# Nanobody variants against a Selenomonadaceae beta-D-galactosidase

The target was beta-D-galactosidase from Selenomonadaceae.

Target sequence: MVLGKIKEVSSGFTKFPEAIRKALFFLAEHNFNEMKDGTYPIDGKNSYAILQRYTTRLPESGKPEAHRQYVDIQYMVRGQEELGWCPLNPELIEVAPYDIDKDIVFYERLVPGSSVVLDEGTFAVLYPADVHRPCGSLDGKLAPVTKVVVKIAVDYIK

Starting nanobody, numbered sequentially rather than by an antibody scheme: EVQVVESGGGLVQPGGSLRLSCAASGFTLSSSTRSLGWYRQAPGNQHERVAIIFNNGDIKYPDSVKGRFTISRDNAKNTGYLQMNSLKSEDTAVYYCATFRVLSYSGLEEYWGQGTQVTVSS

A model of the two together, with the target as the first chain:
């Protein structure tokens, strides 16, 4: 998992693969506060952005997830949330088996559990080995957020 | 209203048996996209999964209950079951049924019952 600030994309992220840098520039160049929820192309079917607005939930009410075909960039436009994390490992217990059509697997819990705060302007790059539990409230306070999730096909990353 | 409701809990002696039921309403329990699980929680502990039928029909049990517990579904009654045999004092807990469906992009739809108490006491 790689954390960063979108304001630093031109000066701090030159070591990312081109596909990821392109996605980060897309995030930096758009005013998502003025855009509707939905899916936006970045580079055909190989990379796209999902703009979504929701209310955070208690962290323990969510199930950790992972992806196998896509890398996530989770970017906080407005508000803040807790992002739970652990590396992919054999101790993880599947709640739902990997769904190849939706590119998602769910687990019972993080093992071991760590967390970070995604605040406004923060992004997290999540590779297939990054098990994550998004949408968590902070200090039990359920709050509205605006988040963009970029999906980048693993095969597209060079 | 969409819900699942557990029943069949109670007090039983060690070595005894109980059958728990999970009645679903407002949705179809036997879906090719939906898993059914049984969970338990003793005071001070996290939920422990004791049985699951995945949407593909695969069934799993942890070692703690394997060979003693059996999960099943009755599609005609829209009801899941947990048959618990050879019960031990450590099986004492509140038992919950839960159902899961993977949504289209990043969500997991979950419905949980309110729980039914199982007490194994000599």
């Amino acid at each position: 998992m790689v954390l960063g600030k979108i304001k630093e994309v031109s000066s701090g992220f030159t070591k990312f693969p081109e596909a990821i840098r392109k996605a980060l520039f897309f995030l930096a160049e758009h005013n998502f506060n003025e855009m509707k929820d939905g899916t936006y192309p970045i580079d055909g079917k190989n990379s796209y952005a999902i703009l979504q607005r929701y209310t955070t939930r208690l962290p323990e009410s969510g199930k950790p997830e992972a992806h196998r075909q896509y890398v996530d960039i989770q970017y906080m436009v407005r508000g803040q949330e807790e992002l739970g994390w652990c590396p992919l490992n054999p101790e993880l217990i599947e709640v739902a088996p990997y769904d190849i059509d939706k590119d998602i697997v769910f687990y019972e819990r993080l093992v071991p559990g760590s967390s970070v705060v995604l605040d406004e302007g923060t992004f997290a790059v999540l590779y297939p080995a990054d098990v994550h539990r998004p949408c968590g409230s902070l200090d039990g306070k359920l709050a509205p957020v605006t988040k963009v999730v970029v999906k980048i096909a693993v095969d597209y990353i060079k | 209203e969409v819900q699942v409701v557990e029943s069949g809990g109670g007090l039983v002696q060690p070595g005894g048996s109980l059958r728990l039921s999970c009645a679903a309403s407002g949705f179809t329990l036997s879906s090719s996209t939906r898993s059914l699980g049984w969970y338990r929680q003793a005071p001070g502990n996290q939920h422990e999964r004791v049985a699951i039928i995945f949407n593909n029909g695969d069934i799993k049990y942890p070692d703690s209950v394997k060979g003693r517990f059996t999960i099943s579904r009755d599609n005609a009654k829209n009801t899941g079951y947990l048959q618990m045999n050879s019960l031990k004092s450590e099986d004492t807990a509140v038992y919950y049924c839960a159902t899961f469906r993977v949504l289209s992009y990043s969500g997991l739809e979950e419905y949980w019952g309110q729980g039914t108490q199982v007490t194994v006491s000599s």

All structures and binding changes described here were predicted by a computational model, not observed in an experiment.

## Trial 1: L103->I

The mutation L103->I replaced a leucine in the binder's CDR3 that only grazed target K102. Predicted binding was improved, and the variant became the incumbent.

Isoleucine touched K102 just as lightly, but nearby binder Y105 now rested against target K151. Because isoleucine branches at the beta carbon, close to the backbone, it may have helped by shaping the loop and positioning its neighbours.

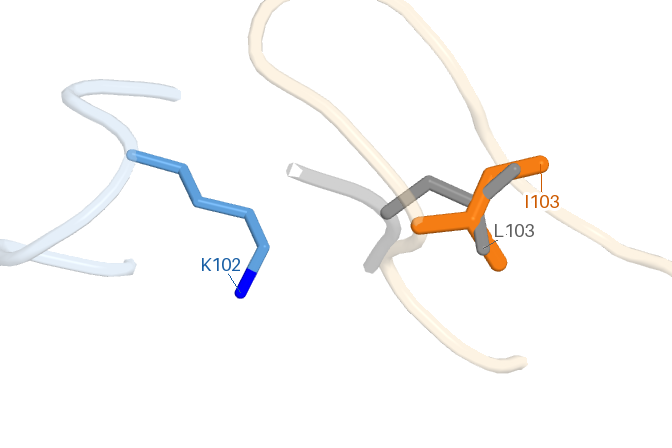
L103->I beside target K102, with the old side chain in gray, the new one in orange and the target residue in blue. Throughout, dashed lines are the polar contacts of just the one model drawn; the description keeps to bonds found in a majority of the models.

## Trial 2: Y105->R

In CDR3, binder Y105 lay against target I50 and K151 and hydrogen-bonded to Q52. Making Y105->R left predicted binding essentially unchanged, so the incumbent kept its tyrosine.

Arginine found different partners, hydrogen-bonding to target Y48 and leaning on K102, while binder S106 lost its hydrogen bond to target E65. The new contacts probably made up for the lost ones and no more.

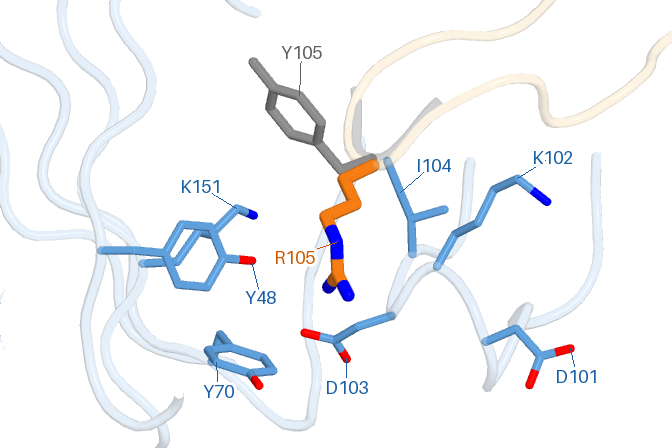
Y105->R among target residues including Y48, K102 and K151.

## Trial 3: I103->A

I103->A cut the CDR3 isoleucine, which had only a slight contact with target K102, down to a methyl group. Predicted binding was greatly reduced, and the mutation was dropped.

The variant could not be placed reliably on the target, so it gave no contacts to interpret. Such a large effect at the edge of the interface suggested that this side chain supported the conformation of CDR3, a job for which alanine may have been too small.

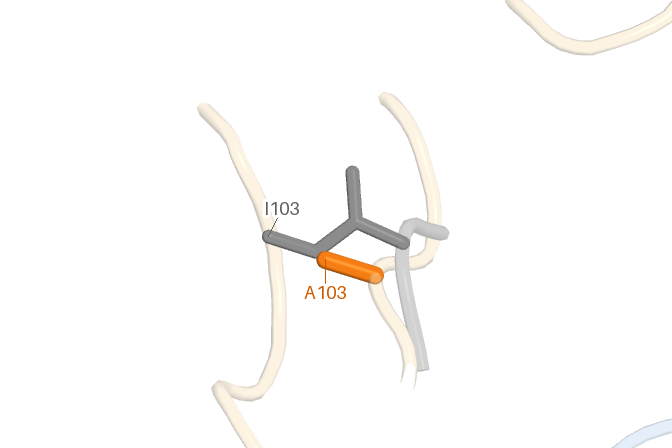
I103->A, with no target residue near enough to be drawn.

## Trial 4: E110->W

Binder E110, in CDR3, sat against target K63 and formed a salt bridge with it. With E110->W, predicted binding was sharply reduced, and the incumbent stood.

No dependable structure of the complex emerged. Tryptophan cannot supply the negative charge that paired with the lysine, and it is much larger than glutamate. Either the missing charge or the added bulk could have been responsible.

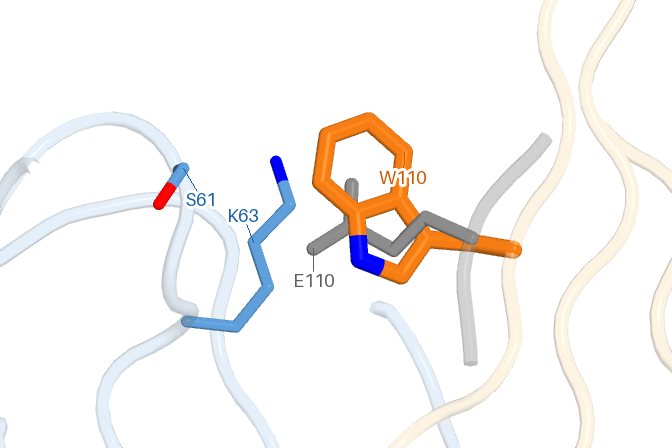
E110->W with target S61 and K63.

## Trial 5: S104->T

The mutation S104->T added a methyl group to a CDR3 serine that brushed target K102 and I104. It greatly reduced predicted binding and was not carried forward.

Threonine made the same faint contacts, so these did not explain the result. One possibility was that the loop needed a backbone shape here that serine could adopt more easily than a beta-branched residue.

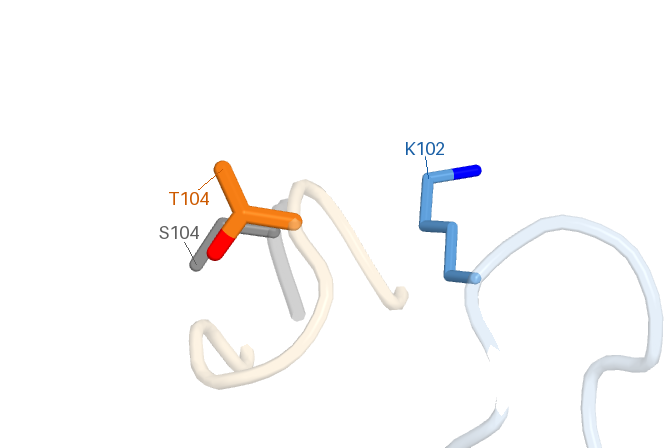
S104->T next to target K102.

## Trial 6: V102->H

V102->H put a polar ring in place of the CDR3 valine that nestled against target K102 and F106. Predicted binding was reduced by a wide margin, and valine stayed.

The variant's position on the target was too uncertain for contacts to be assigned. A compact nonpolar side chain suits a phenylalanine ring and the hydrocarbon stem of a lysine, and histidine was probably a poor fit for that space.

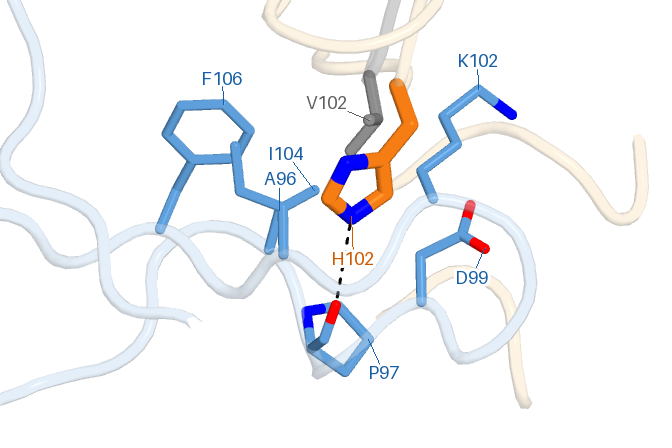
V102->H surrounded by target residues including D99, K102 and F106.

## Trial 7: F54->Y

In CDR2, binder F54 lay along the target loop formed by E94, V95, A96 and P97. Adding a hydroxyl through F54->Y improved predicted binding, and this variant, which also carried L103->I, became the incumbent.

Tyrosine stayed against target E94, V95 and P97, gave up A96, and made a hydrogen bond to the backbone of E94. The gain likely came from pairing with an exposed backbone group while keeping most of the ring's packing.

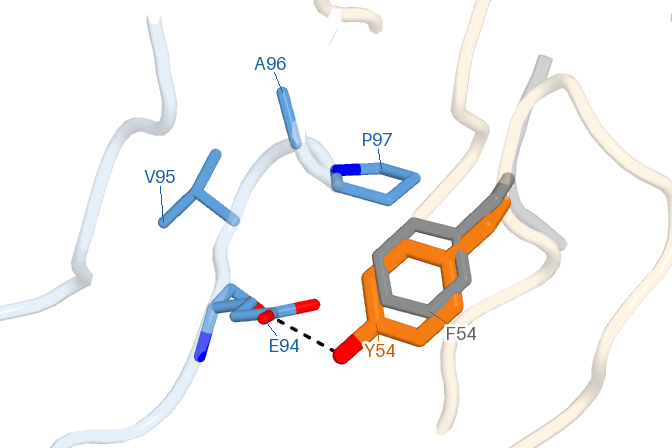
F54->Y alongside target E94, V95, A96 and P97.

## Trial 8: L108->Y

L108->Y introduced an aromatic ring where the CDR3 leucine met target K63 and F106. Predicted binding was strongly reduced, leaving the incumbent in place.

Tyrosine contacted target V95, A96 and F106, and the nanobody shifted. Binder R49 gained a salt bridge to target E94 but lost its hydrogen bond to that residue's backbone, and binder I52 and Y54 picked up target P97 and Y98, respectively. Framework Y39 lost both its hydrogen bond and its packing with target E108. The larger ring seemed to have pushed the binder into an arrangement whose new contacts did not repay the losses.

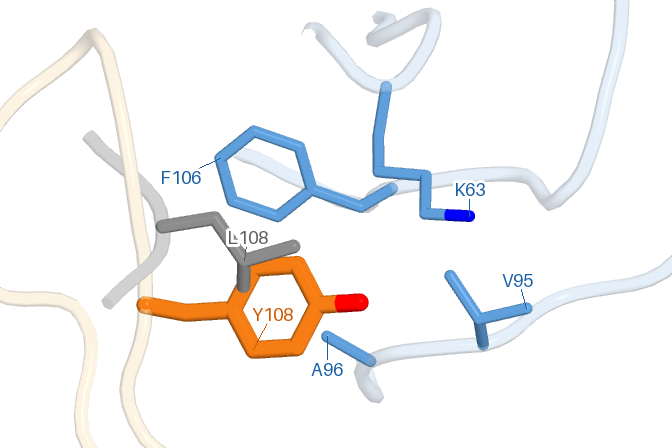
L108->Y with target K63, V95, A96 and F106.

## Trial 9: I103->V

The mutation I103->V removed one carbon from the CDR3 isoleucine that skimmed target K102. Predicted binding was about the same, and the incumbent retained isoleucine.

Valine kept the marginal contact with K102. Valine and isoleucine are both beta-branched, whereas leucine and alanine, which ranked below isoleucine, are not. That pattern suggested that branching near the backbone mattered more than reach toward the target.

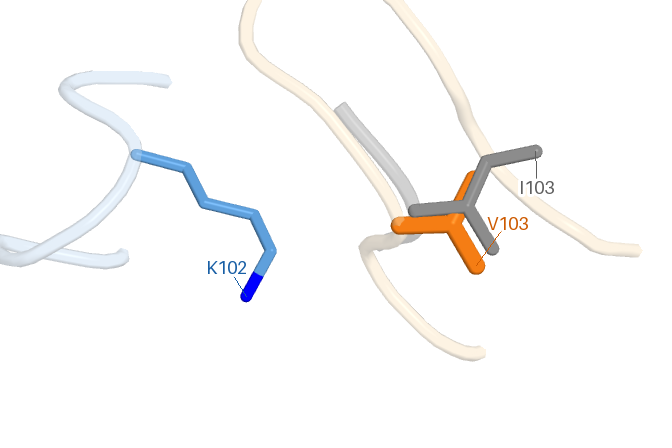
I103->V near target K102.

## Trial 10: R34->N

Binder R34, in CDR1, had no consistent contact with the target. Replacing it with a shorter, neutral residue through R34->N improved predicted binding, and the mutation joined L103->I and F54->Y in the incumbent.

Asparagine lightly touched target A96, P97 and D99. Its neighbour, binder S35, gained a hydrogen bond to the backbone of target V95, while binder Y54 lost its packing against V95. Removing the bulky guanidinium group may have let CDR1 settle against this target loop, making the benefit largely indirect.

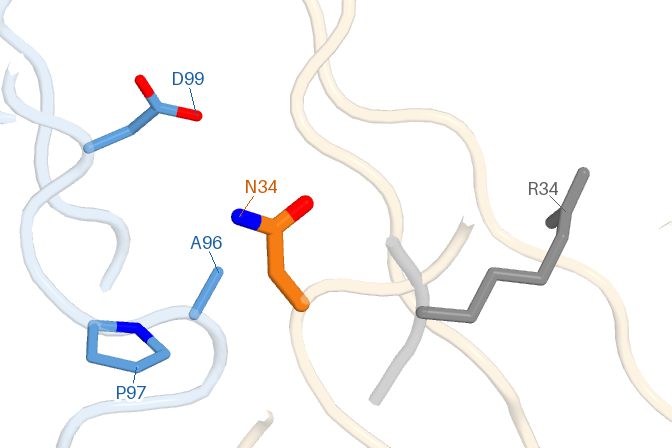
R34->N beside target A96, P97 and D99.

## Trial 11: V102->W

In the incumbent, CDR3 residue V102 was tucked against target D99, K102 and F106. V102->W, which put the largest side chain there, severely reduced predicted binding and was set aside.

The prediction gave no trustworthy arrangement of the two proteins. As with histidine, the likeliest explanation was that a rigid ring could not be accommodated where the small valine had sat.

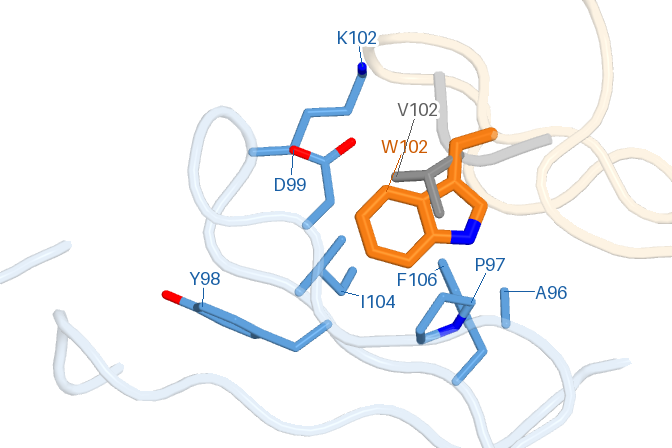
V102->W amid target residues including D99, K102, I104 and F106.

## Trial 12: V102->Y

V102->Y exchanged the same CDR3 valine, with its contacts to target D99, K102 and F106, for tyrosine. Predicted binding was greatly reduced, and the incumbent held.

Tyrosine lay against target K102, I104 and F106 but not D99, and binder Y54 lost its packing with target E94. An aromatic partner for F106 thus brought no net benefit. Taken with histidine and tryptophan, this pointed to a limit on size or shape, with bulk here perhaps disturbing the fit as far away as CDR2.

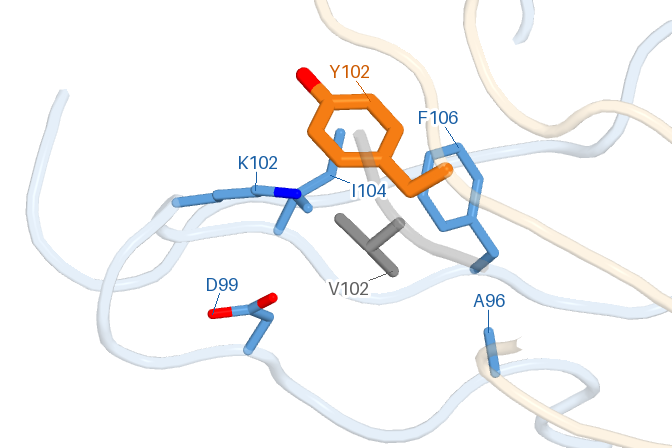
V102->Y with target A96, D99, K102, I104 and F106.

## Trial 13: L108->I

The mutation L108->I moved the branch point of the CDR3 side chain that rested on target K63 and F106. The result was reduced predicted binding, so leucine was kept.

Isoleucine still reached both residues, but binder E110 lost its salt bridge to target K63, and binder Y54 no longer packed against target E94. Since the two isomers are alike in size and hydrophobicity, the cost probably came from a change of shape that unsettled other contacts.

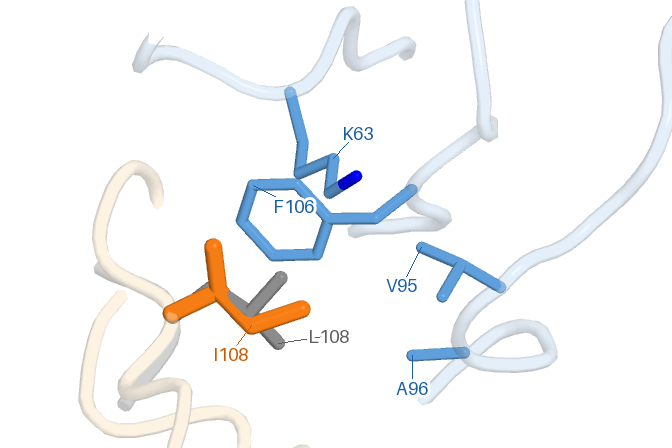
L108->I among target K63, V95, A96 and F106.

## Trial 14: L108->E

L108->E placed a negative charge in CDR3 where leucine had contacted target K63 and F106. A large reduction in predicted binding followed, and the incumbent remained.

The binder had no reliably predicted position, so there was no evidence that the glutamate paired with K63. Burying a carboxylate next to a phenylalanine ring means stripping away its water, a cost that may have outweighed any attraction to the lysine.

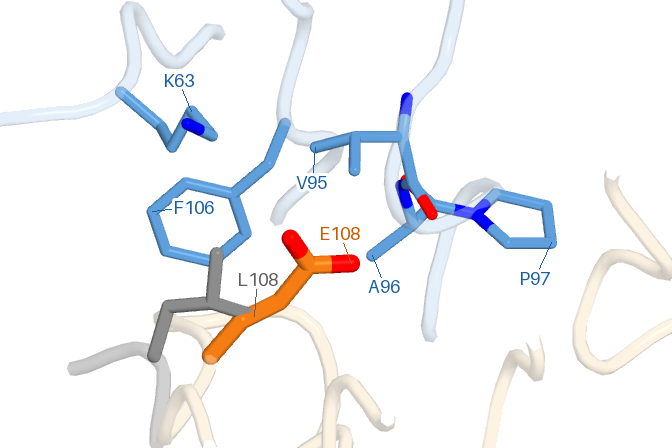
L108->E, overlaid on the incumbent's pose, with target K63, V95, A96, P97 and F106.

## Trial 15: L108->K

With L108->K, a positively charged side chain replaced the CDR3 leucine lying against target K63 and F106. Predicted binding was heavily reduced, and the mutation was discarded.

Again the complex was too uncertain to read. Lysine might have been repelled by target K63, but because both charges fared badly, the simpler inference was that this site favored a nonpolar residue of leucine's shape.

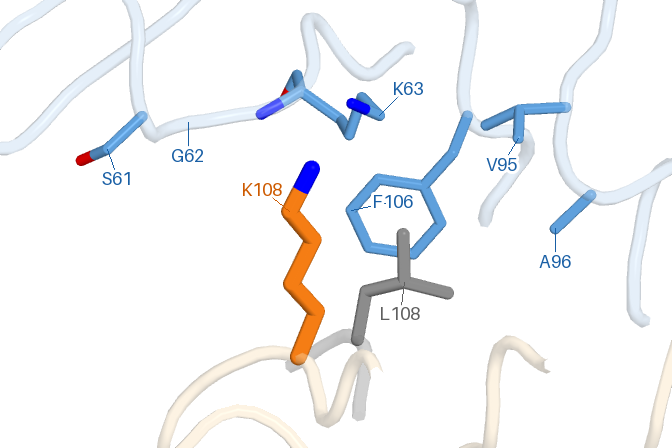
L108->K, superimposed on the incumbent's pose, with target residues including K63, V95 and F106.

## Trial 16: Y54->Q

Binder Y54, in CDR2, hydrogen-bonded to the backbone of target E94 and pressed against E94 and P97. After Y54->Q, predicted binding was greatly reduced, so tyrosine stayed in the incumbent.

Glutamine retained only the contact with P97. Although its amide can form hydrogen bonds, it did not reproduce the one to E94. The ring apparently did two jobs, covering the target loop and holding the hydroxyl within reach of the backbone.

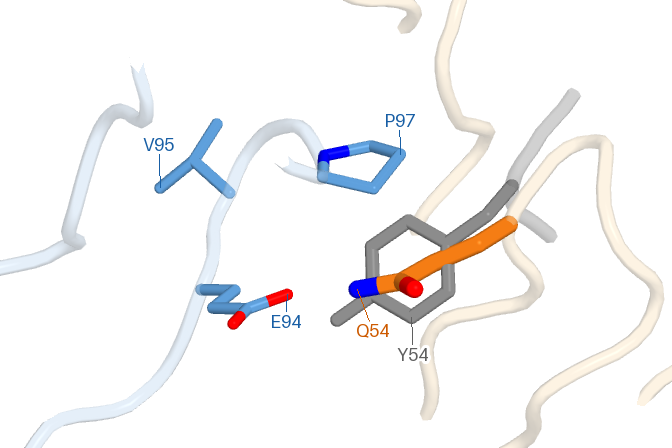
Y54->Q next to target E94, V95 and P97.

## Trial 17: N34->K

N34->K put a long, positive side chain in place of the CDR1 asparagine that grazed target A96, P97 and D99. Predicted binding was effectively unchanged, and the incumbent kept asparagine.

Lysine lay against target A96 and D99 and formed a salt bridge with D99. Surface salt bridges often add little once lost hydration and flexibility are paid for, which may have been the case here. Tolerance of lysine also suggested that arginine's drawback had been its bulky end group rather than its charge.

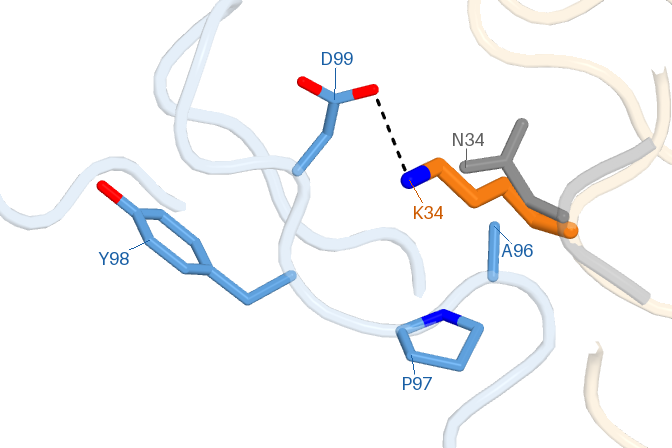
N34->K with target A96, P97, Y98 and D99.

## The best-ranked design

The best design in the series carried R34->N, F54->Y and L103->I. Its predicted binding was greatly improved over that of the starting nanobody, and its interface was modelled with confidence.

Final sequence: EVQVVESGGGLVQPGGSLRLSCAASGFTLSSSTNSLGWYRQAPGNQHERVAIIYNNGDIKYPDSVKGRFTISRDNAKNTGYLQMNSLKSEDTAVYYCATFRVISYSGLEEYWGQGTQVTVSS

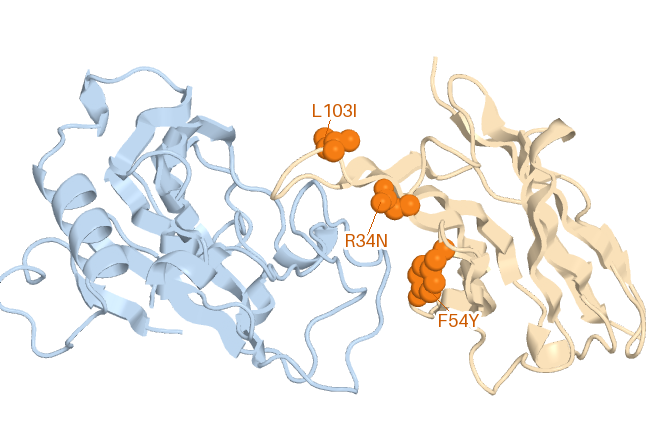
The whole final complex, with the target in pale blue, the binder in pale orange and the side chains from R34->N, F54->Y and L103->I as orange spheres.

## What this target wants from a binder

The predictions favored a binder that covered the target loop from E94 to P97 and hydrogen-bonded to its backbone. Binder R49 and Y54 bonded to the backbone of target E94, and binder S35 to that of target V95, against which binder I52 and F100 also rested. Position 54 did best with a ring bearing a hydroxyl, and position 34 with asparagine or lysine in place of arginine. Framework Y39 and R49 held target E108 through a hydrogen bond and a salt bridge, respectively, though neither was varied.

Around target F106, the predictions favored closely fitting aliphatic side chains: valine at binder 102 and leucine at 108, with glutamate at 110 to pair with target K63. Elsewhere in CDR3 they preferred isoleucine or valine at 103 and serine over threonine at 104, probably for the sake of loop shape. Binder Y105 reached target I50, Q52 and K151, and binder S106 bonded to target E65, although arginine at 105 did about as well with other partners.

The changes to avoid, according to the predictions, were rings at binder 102; charge, an aromatic ring or beta-branching at 108; tryptophan at 110; and glutamine at 54. Light contact with the target did not make a position safe to change, since alanine at 103 and threonine at 104 both greatly reduced predicted binding.